Researcher: The target is ribonuclease 3 from Pseudomonadota: MTAKLERLQRALGYTFKEPALLTLALTHRSFGGRNNERLEFLGDSVLNFIIADYLFGRFEEAREGQLSRLRARMVKGVTLAEIAREFDLGEYLRLGSGEMKSGGFRRESILADALESIIGAIYLDAGFEVCADRVLNWFEARLQKLNLKDTQKDSKTRLQEYLQARQLNLPRYEVISVQGEAHAQTFHVRCEIDGLSDATEGTGSSRRVAEQKAAKQALLALGVDQ

The starting design is an 82-residue minibinder: RFLRYMRRLYRRLSRRDRRAFRAALRAAYEAARGRGASFRAFYRAMRRYVRHYARRSRAAQLLFLFLFGLNAEELRELARAI

Structure prediction before any mutation:
Amino acid sequence: MTAKLERLQRALGYTFKEPALLTLALTHRSFGGRNNERLEFLGDSVLNFIIADYLFGRFEEAREGQLSRLRARMVKGVTLAEIAREFDLGEYLRLGSGEMKSGGFRRESILADALESIIGAIYLDAGFEVCADRVLNWFEARLQKLNLKDTQKDSKTRLQEYLQARQLNLPRYEVISVQGEAHAQTFHVRCEIDGLSDATEGTGSSRRVAEQKAAKQALLALGVDQ
Amino acid sequence: RFLRYMRRLYRRLSRRDRRAFRAALRAAYEAARGRGASFRAFYRAMRRYVRHYARRSRAAQLLFLFLFGLNAEELRELARAI
């Protein structure tokens, strides 16, 4: 194990029992026939399951579509490359000469694939539990920032569903003023609902936009959106 | 390519575990197409199997984990291969 790879292992928080697995995970297909493609395939599956398991545990009342969108955000190539760059993963990649000359060590897809390959490698080296612990640690800051509003339905629909689930009256929307010229009107709308003593308000370039903003304020006041 | 590896893992399962895998595959396919009781049901079944095999058979655990990485077309191809 080189001193360089020992630095990477310290950054990852995992020391490989089989160092060849880490070397393989860092080996892009441009380097040779023995490369990280199979580890990347495994790591993709393992990562998706680990993130799904976390989200279902944290967001027990979330609908399937919301969880699917949050999971997709967490495991997309941009996110993986960001994490890979936090580890300076490009420094450790084994690339073919052509790929190296073209700046492959900075390329989002190569970095993302390498991170997934490392996940697959940890799974093979230490098993599921250790792998899950490491992955959740790497994602911790991003996972802590998640909330269900990131999966957006429009605010009027969300408010209606919230009230209907509680068998309360539908929201009541009222235009209180319209200002400006015909091409540049500003609508001012009020939203009244059961469960809030004060109506909420919104403004926008159309009645519909203003209503969405008033509904958003109602969701915030109810503690739904935070 | 990876379908051949998955088929080899499948053939190493017991008759009972093959039936369980086929059921999970059907659930994954339905979830990938947005149908039925879909992803939540698929996830719960898979969580059970992944945890069950954690100390018993890495080959079996691996096979069930692969379902999370496949799209609807890949799932259909796998079903035809097994």

Where does it sit?

Modeller: Mainly through its third and fourth helices, it covers a helical target surface with hydrophobic Phe41, Phe49, Phe56, Tyr123 and Phe128 alongside acidic Asp53 and Glu64. All structures and binding outcomes here are computed, and none is backed by experiment.

Researcher: What does G69N do? Binder Gly69, in helix 4, only grazes target Asp44 and Ser45.

Modeller: It is strongly favored by the calculation and becomes the current lead. Asn69 lies against target Ser45 and hydrogen-bonds to Asp44 and Asn48. A small amide probably suits this polar patch, which glycine leaves unused.

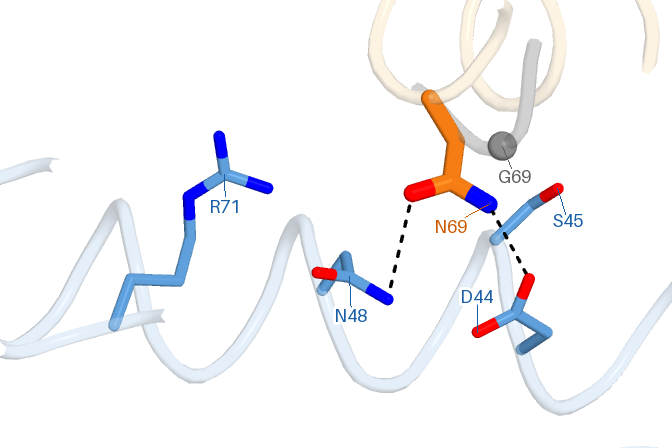
G69N beside target Asp44, Ser45 and Asn48, with the old residue gray, the new one orange and the target blue. Here and below, any dashes link polar atoms that lie close in one sampled model; some don't hold up in repeat predictions, and the text doesn't count them.

Researcher: And F2L+F39Y+L65R? Phe2 in helix 1 touches target Glu37, Arg38 and Phe41; Phe39 in helix 3 touches Phe56 and Glu64; Leu65 in helix 4 touches Phe49, Tyr123 and Phe128.

Modeller: This variant is far less likely to bind, by the model, which finds no reliable placement for it. Burying arginine among aromatics is a plausible cause, but no substitution is isolated.

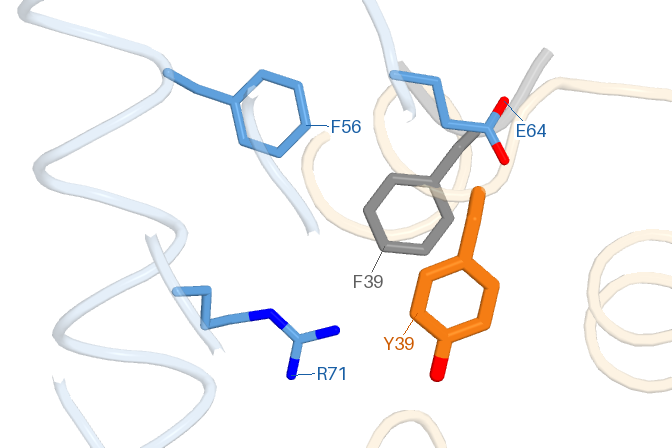
F39Y near target Phe56 and Glu64, overlaid on the current lead's pose.

Researcher: What about F39S, replacing that ring against target Phe56 and Glu64?

Modeller: It is expected to reduce affinity. Ser39 hydrogen-bonds to target Glu64 but leaves Phe56, and binder Arg47 loses target Phe49. A small polar group may be a poor exchange for nonpolar surface.

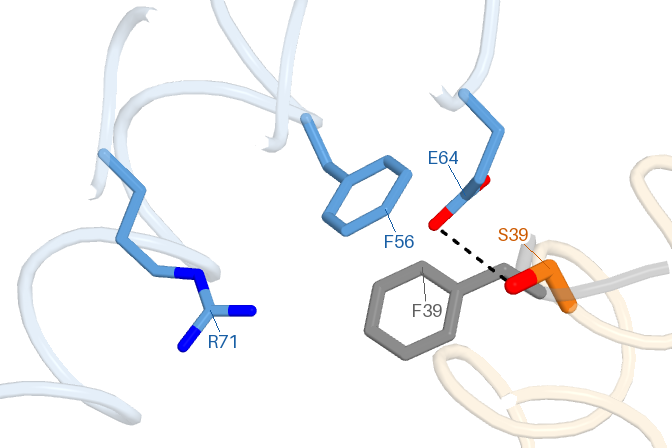
F39S with target Phe56 and Glu64.

Researcher: Take Y43V+F66I+F68Y. Tyr43 in helix 3 contacts target Phe49 and Phe56 and hydrogen-bonds to Asp53. In helix 4, Phe66 covers target Phe41, Leu42 and Ser45, and Phe68 covers Asn48, Phe49 and Ala52.

Modeller: The calculation strongly disfavors it. Val43 keeps only target Phe56, Ile66 keeps only Phe41, and Tyr68 loses Asn48. Thinner packing across the interface may explain the result.

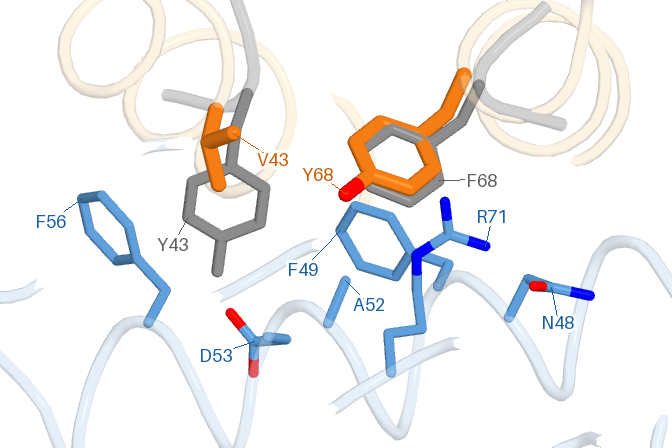
F68Y and Y43V near target Asn48, Phe49, Ala52, Asp53 and Phe56.

Researcher: How does S38Q+L65F fare? Binder Ser38 in helix 3 brushes target Glu64, and Leu65 sits among Phe49, Tyr123 and Phe128.

Modeller: It is expected to reduce affinity sharply. Gln38 makes no lasting contact, while Phe65 adds target Val46. The pair leaves the cause open.

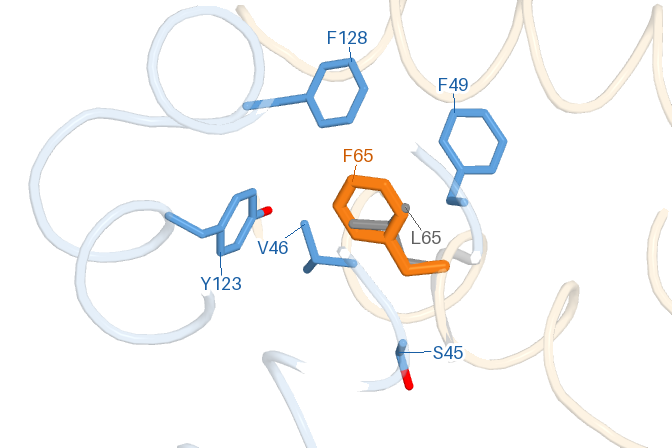
L65F among target Val46, Phe49, Tyr123 and Phe128.

Researcher: And L65F alone, in that same aromatic pocket?

Modeller: It too is strongly disfavored by the calculation, so this substitution suffices. Phe65 keeps leucine's partners and adds target Ser45 and Val46, yet binder Met6 loses target Phe41. The ring may be too bulky for the binder to seat well.

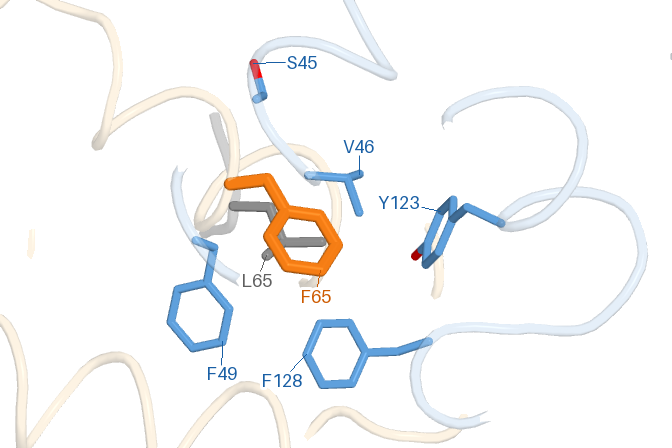
L65F alone, with target Ser45, Val46, Phe49, Tyr123 and Phe128.

Researcher: Consider F39R+Q61F+F66L. Phe39 touches target Phe56 and Glu64, Gln61 in helix 4 hydrogen-bonds to Tyr123, and Phe66 spans Phe41, Leu42 and Ser45.

Modeller: By the model, it is much less likely to bind. The binder shifts: Arg39 forms a salt bridge with target Glu64 but leaves Phe56, Phe61 reaches Phe128 but cannot keep the hydrogen bond, and Leu66 retains only Phe41. The new contacts apparently fail to offset these losses.

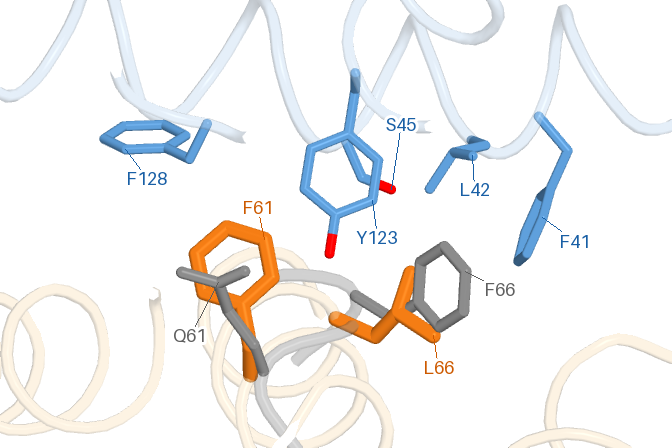
F66L and Q61F near target Phe41, Leu42, Ser45, Tyr123 and Phe128.

Researcher: What of Y49L+R51Y+L65I? Binder Tyr49 and Arg51, in helix 3, have no persistent contacts in the current lead, while Leu65 meets target Phe49, Tyr123 and Phe128.

Modeller: The variant is expected to enhance affinity, and all three substitutions carry forward. Leu49 still has no steady partner. Tyr51 hydrogen-bonds to target Asp53 and rests on Phe128, and Ile65 meets Ser45, Val46 and Phe128. Isoleucine may fit by changing shape without adding bulk, though the credit cannot be divided.

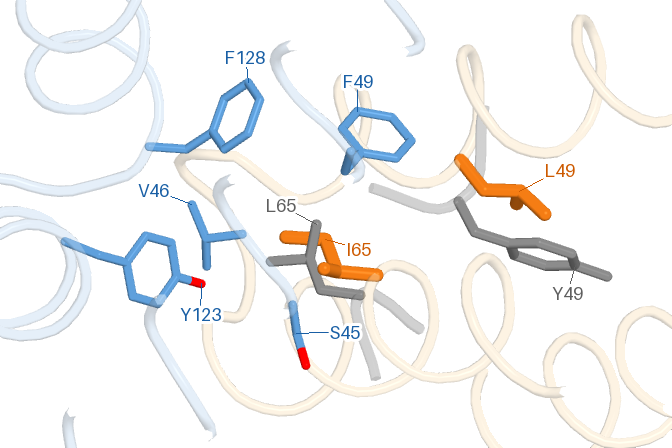
L65I and Y49L, with target Ser45, Val46, Phe49, Tyr123 and Phe128.

Researcher: And Y43K? Tyr43 now lies on target Ala52 and Phe56 and hydrogen-bonds to Asp53.

Modeller: The calculation disfavors it. Lys43 touches only target Phe56, with no salt bridge to Asp53, and binder Phe39 loses target Phe56 and Leu67. A charged tip probably covers this patch poorly.

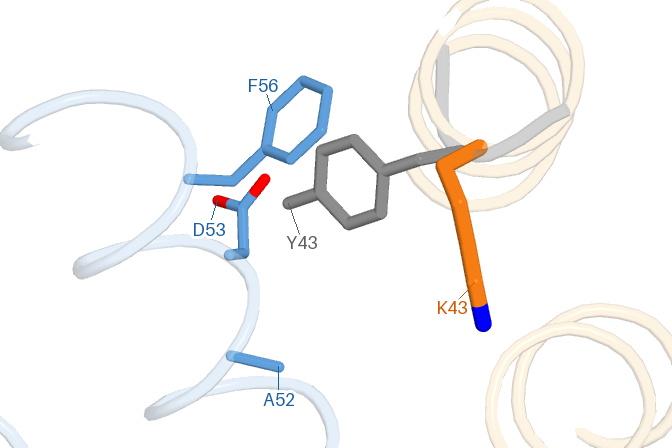
Y43K beside target Ala52, Asp53 and Phe56.

Researcher: What happens with Y43M+Q61N? Tyr43 has those same partners, and Gln61 hydrogen-bonds to target Tyr123 and touches Phe128.

Modeller: It is more likely to bind, by the model, and becomes the current lead. Met43 covers target Ala52 and Phe56, while binder Arg47 picks up a hydrogen bond to the target's Asp53 backbone. Asn61 keeps the bond to target Tyr123 and nestles against it. Either substitution could be responsible, but tyrosine's hydroxyl appears dispensable.

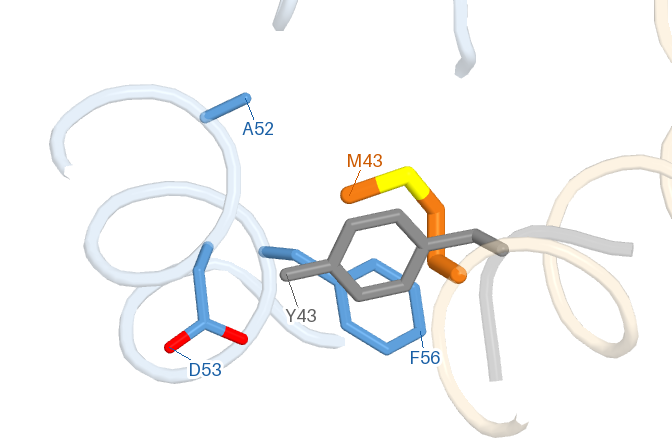
Y43M with target Ala52, Asp53 and Phe56.

Researcher: How about F2R+Y51R? Phe2 touches target Phe41, and Tyr51 rests on Phe128 and Glu129.

Modeller: Predicted affinity is about unchanged, so the current lead stays. Arg2 still touches target Phe41, and Arg51 exchanges ring packing for a salt bridge with Asp53, perhaps an even trade.

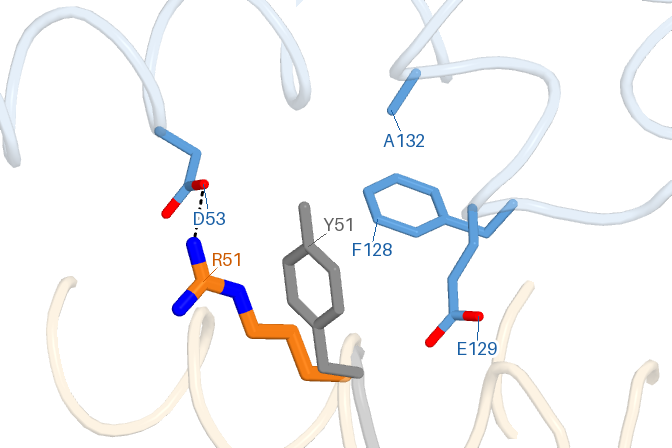
Y51R near target Asp53, Phe128 and Glu129.

Researcher: And R40Y? Binder Arg40, in helix 3, leans on target Phe56.

Modeller: The calculation is essentially indifferent, and it is not kept. Tyr40 retains target Phe56 and hydrogen-bonds to the Ala62 backbone, but binder Phe39 loses Phe56, which may cancel the gain.

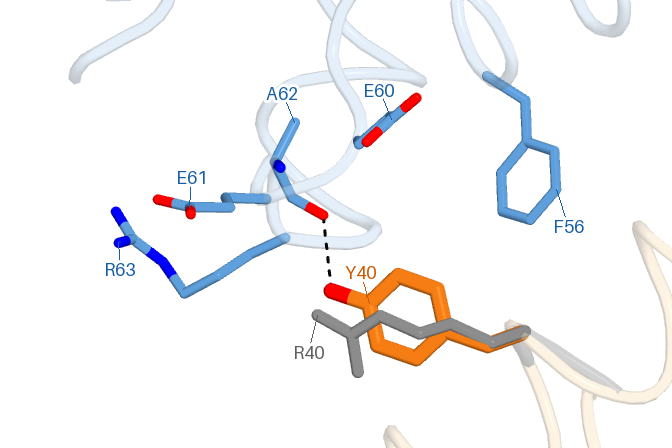
R40Y near target Phe56 and Ala62.

Researcher: What about F2K+F39P? Phe2 contacts target Phe41, and Phe39 contacts Phe56, Glu64 and Leu67.

Modeller: By the model, it is about as likely to bind, and the current lead remains. Lys2 keeps target Phe41, and Pro39 keeps only Glu64. Binder Arg40 gains hydrogen bonds to the backbone of target Phe56 and Phe59, possibly compensating. Proline is also nonpolar, unlike serine, and can suit the start of a helix.

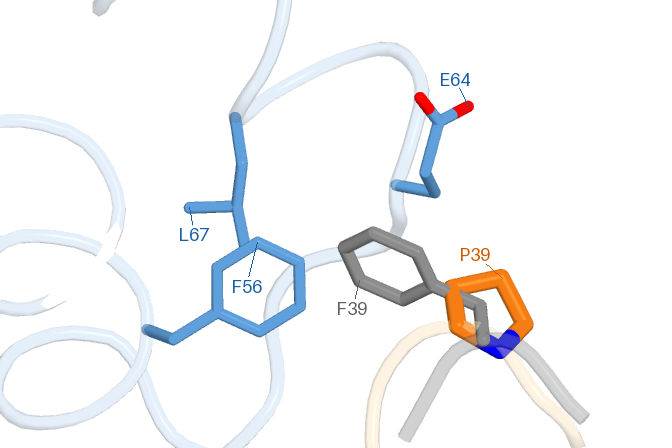
F39P with target Phe56, Glu64 and Leu67.

Researcher: And F39S+F68R? Phe39 has those same neighbors, and Phe68 lies on target Phe49 and Ala52.

Modeller: It is strongly disfavored by the calculation, with no dependable docked arrangement. Serine was already unfavorable in an earlier design, and a charge against target Phe49 may compound the problem.

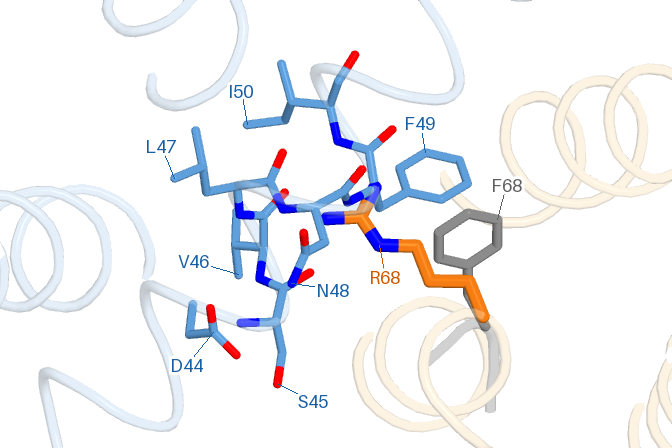
F68R near target Asn48 and Phe49, overlaid on the current lead's pose.

Researcher: Take R40I+M43I. Both original residues touch target Phe56, and Met43 also reaches Ala52.

Modeller: This is expected to reduce affinity. Both isoleucines touch target Phe56, but the Ala52 contact goes, and binder Phe39 loses target Phe56 and Leu67. Like valine and lysine, isoleucine at 43 misses Ala52, which may matter, although Ile40 could contribute.

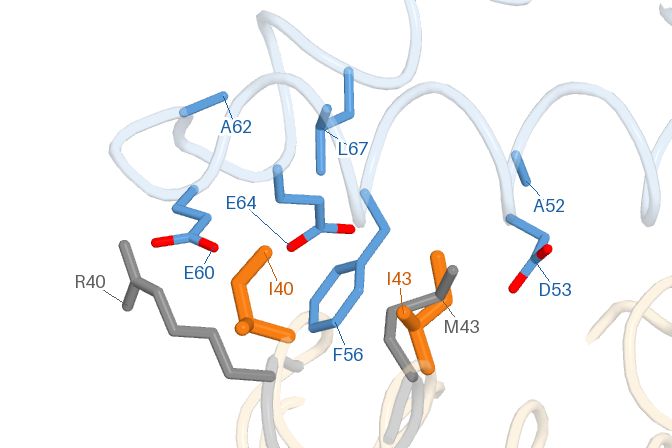
R40I and M43I near target Ala52, Phe56 and Leu67.

Researcher: What does Y51R do alone, replacing the ring on target Phe128 and Glu129?

Modeller: Expected affinity hardly moves, and tyrosine stays. Arg51 again pairs with target Asp53, suggesting that either packing or a salt bridge serves here.

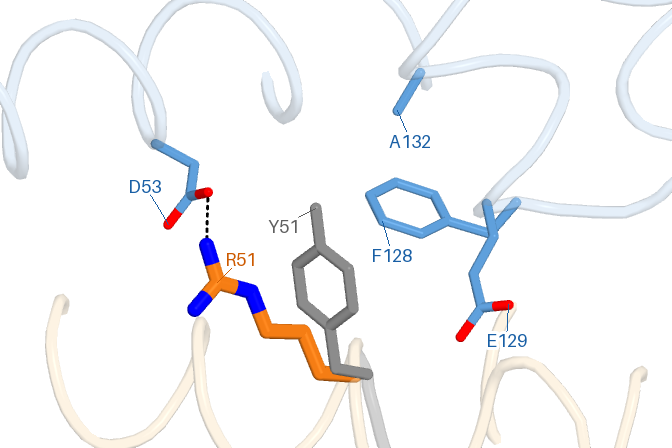
Y51R alone, with target Asp53, Phe128 and Glu129.

Researcher: And F2L+F66W? Both phenylalanines touch target Phe41, and Phe66 also meets Leu42 and Ser45.

Modeller: The calculation rates it about level, so it is not adopted. Both new residues keep target Phe41. Trp66 loses Leu42 but hydrogen-bonds to Ser45, plausibly balancing the loss.

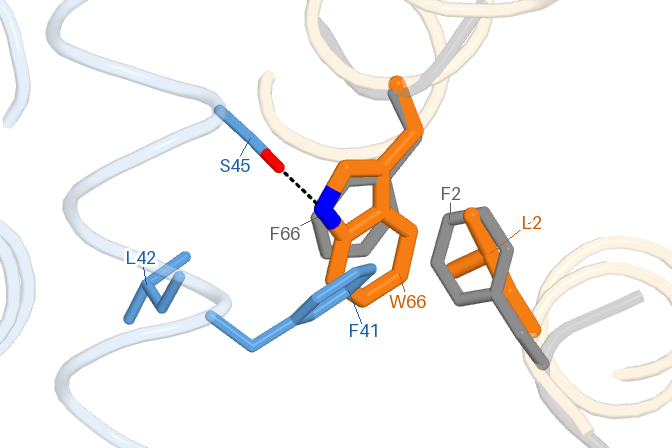
F66W and F2L near target Phe41, Leu42 and Ser45.

Researcher: Which design comes out best overall?

Modeller: The one carrying Y43M+Y49L+R51Y+Q61N+L65I+G69N. It has a confidently modelled interface and is far more likely to bind than the start, by the model: RFLRYMRRLYRRLSRRDRRAFRAALRAAYEAARGRGASFRAFMRAMRRLVYHYARRSRAANLLFIFLFNLNAEELRELARAI

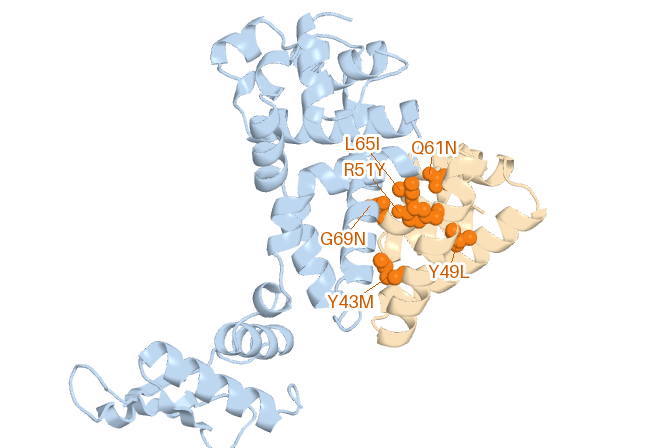
The final complex, with the target pale blue, the binder pale orange and side chains that differ from the start as orange spheres.

Researcher: What does this target want from a binder?

Modeller: The predictions favor fitted hydrophobic packing with well-placed polar groups. The clearest gain is binder Asn69, hydrogen-bonding around target Ser45 and Asn48. Position 65 suits leucine or isoleucine near target Phe128, and position 43 suits methionine or tyrosine spanning target Ala52 and Phe56. The best designs keep aromatics at 66 and 68, against target Phe41 and Phe49 respectively, and an amide at 61 for Tyr123, though these are never varied alone. Binder Arg47 and Arg55 complement target Asp53 and Glu129.

Binder position 2 is tolerant, 40 takes arginine or tyrosine, 51 takes either as well, and 39 accepts phenylalanine or, alongside F2K, proline. The predictions argue against phenylalanine at 65, lysine at 43 and serine at 39. With less certainty, they also discourage arginine at 65 or 68, beta-branched residues at 43 and smaller aliphatic side chains at 66.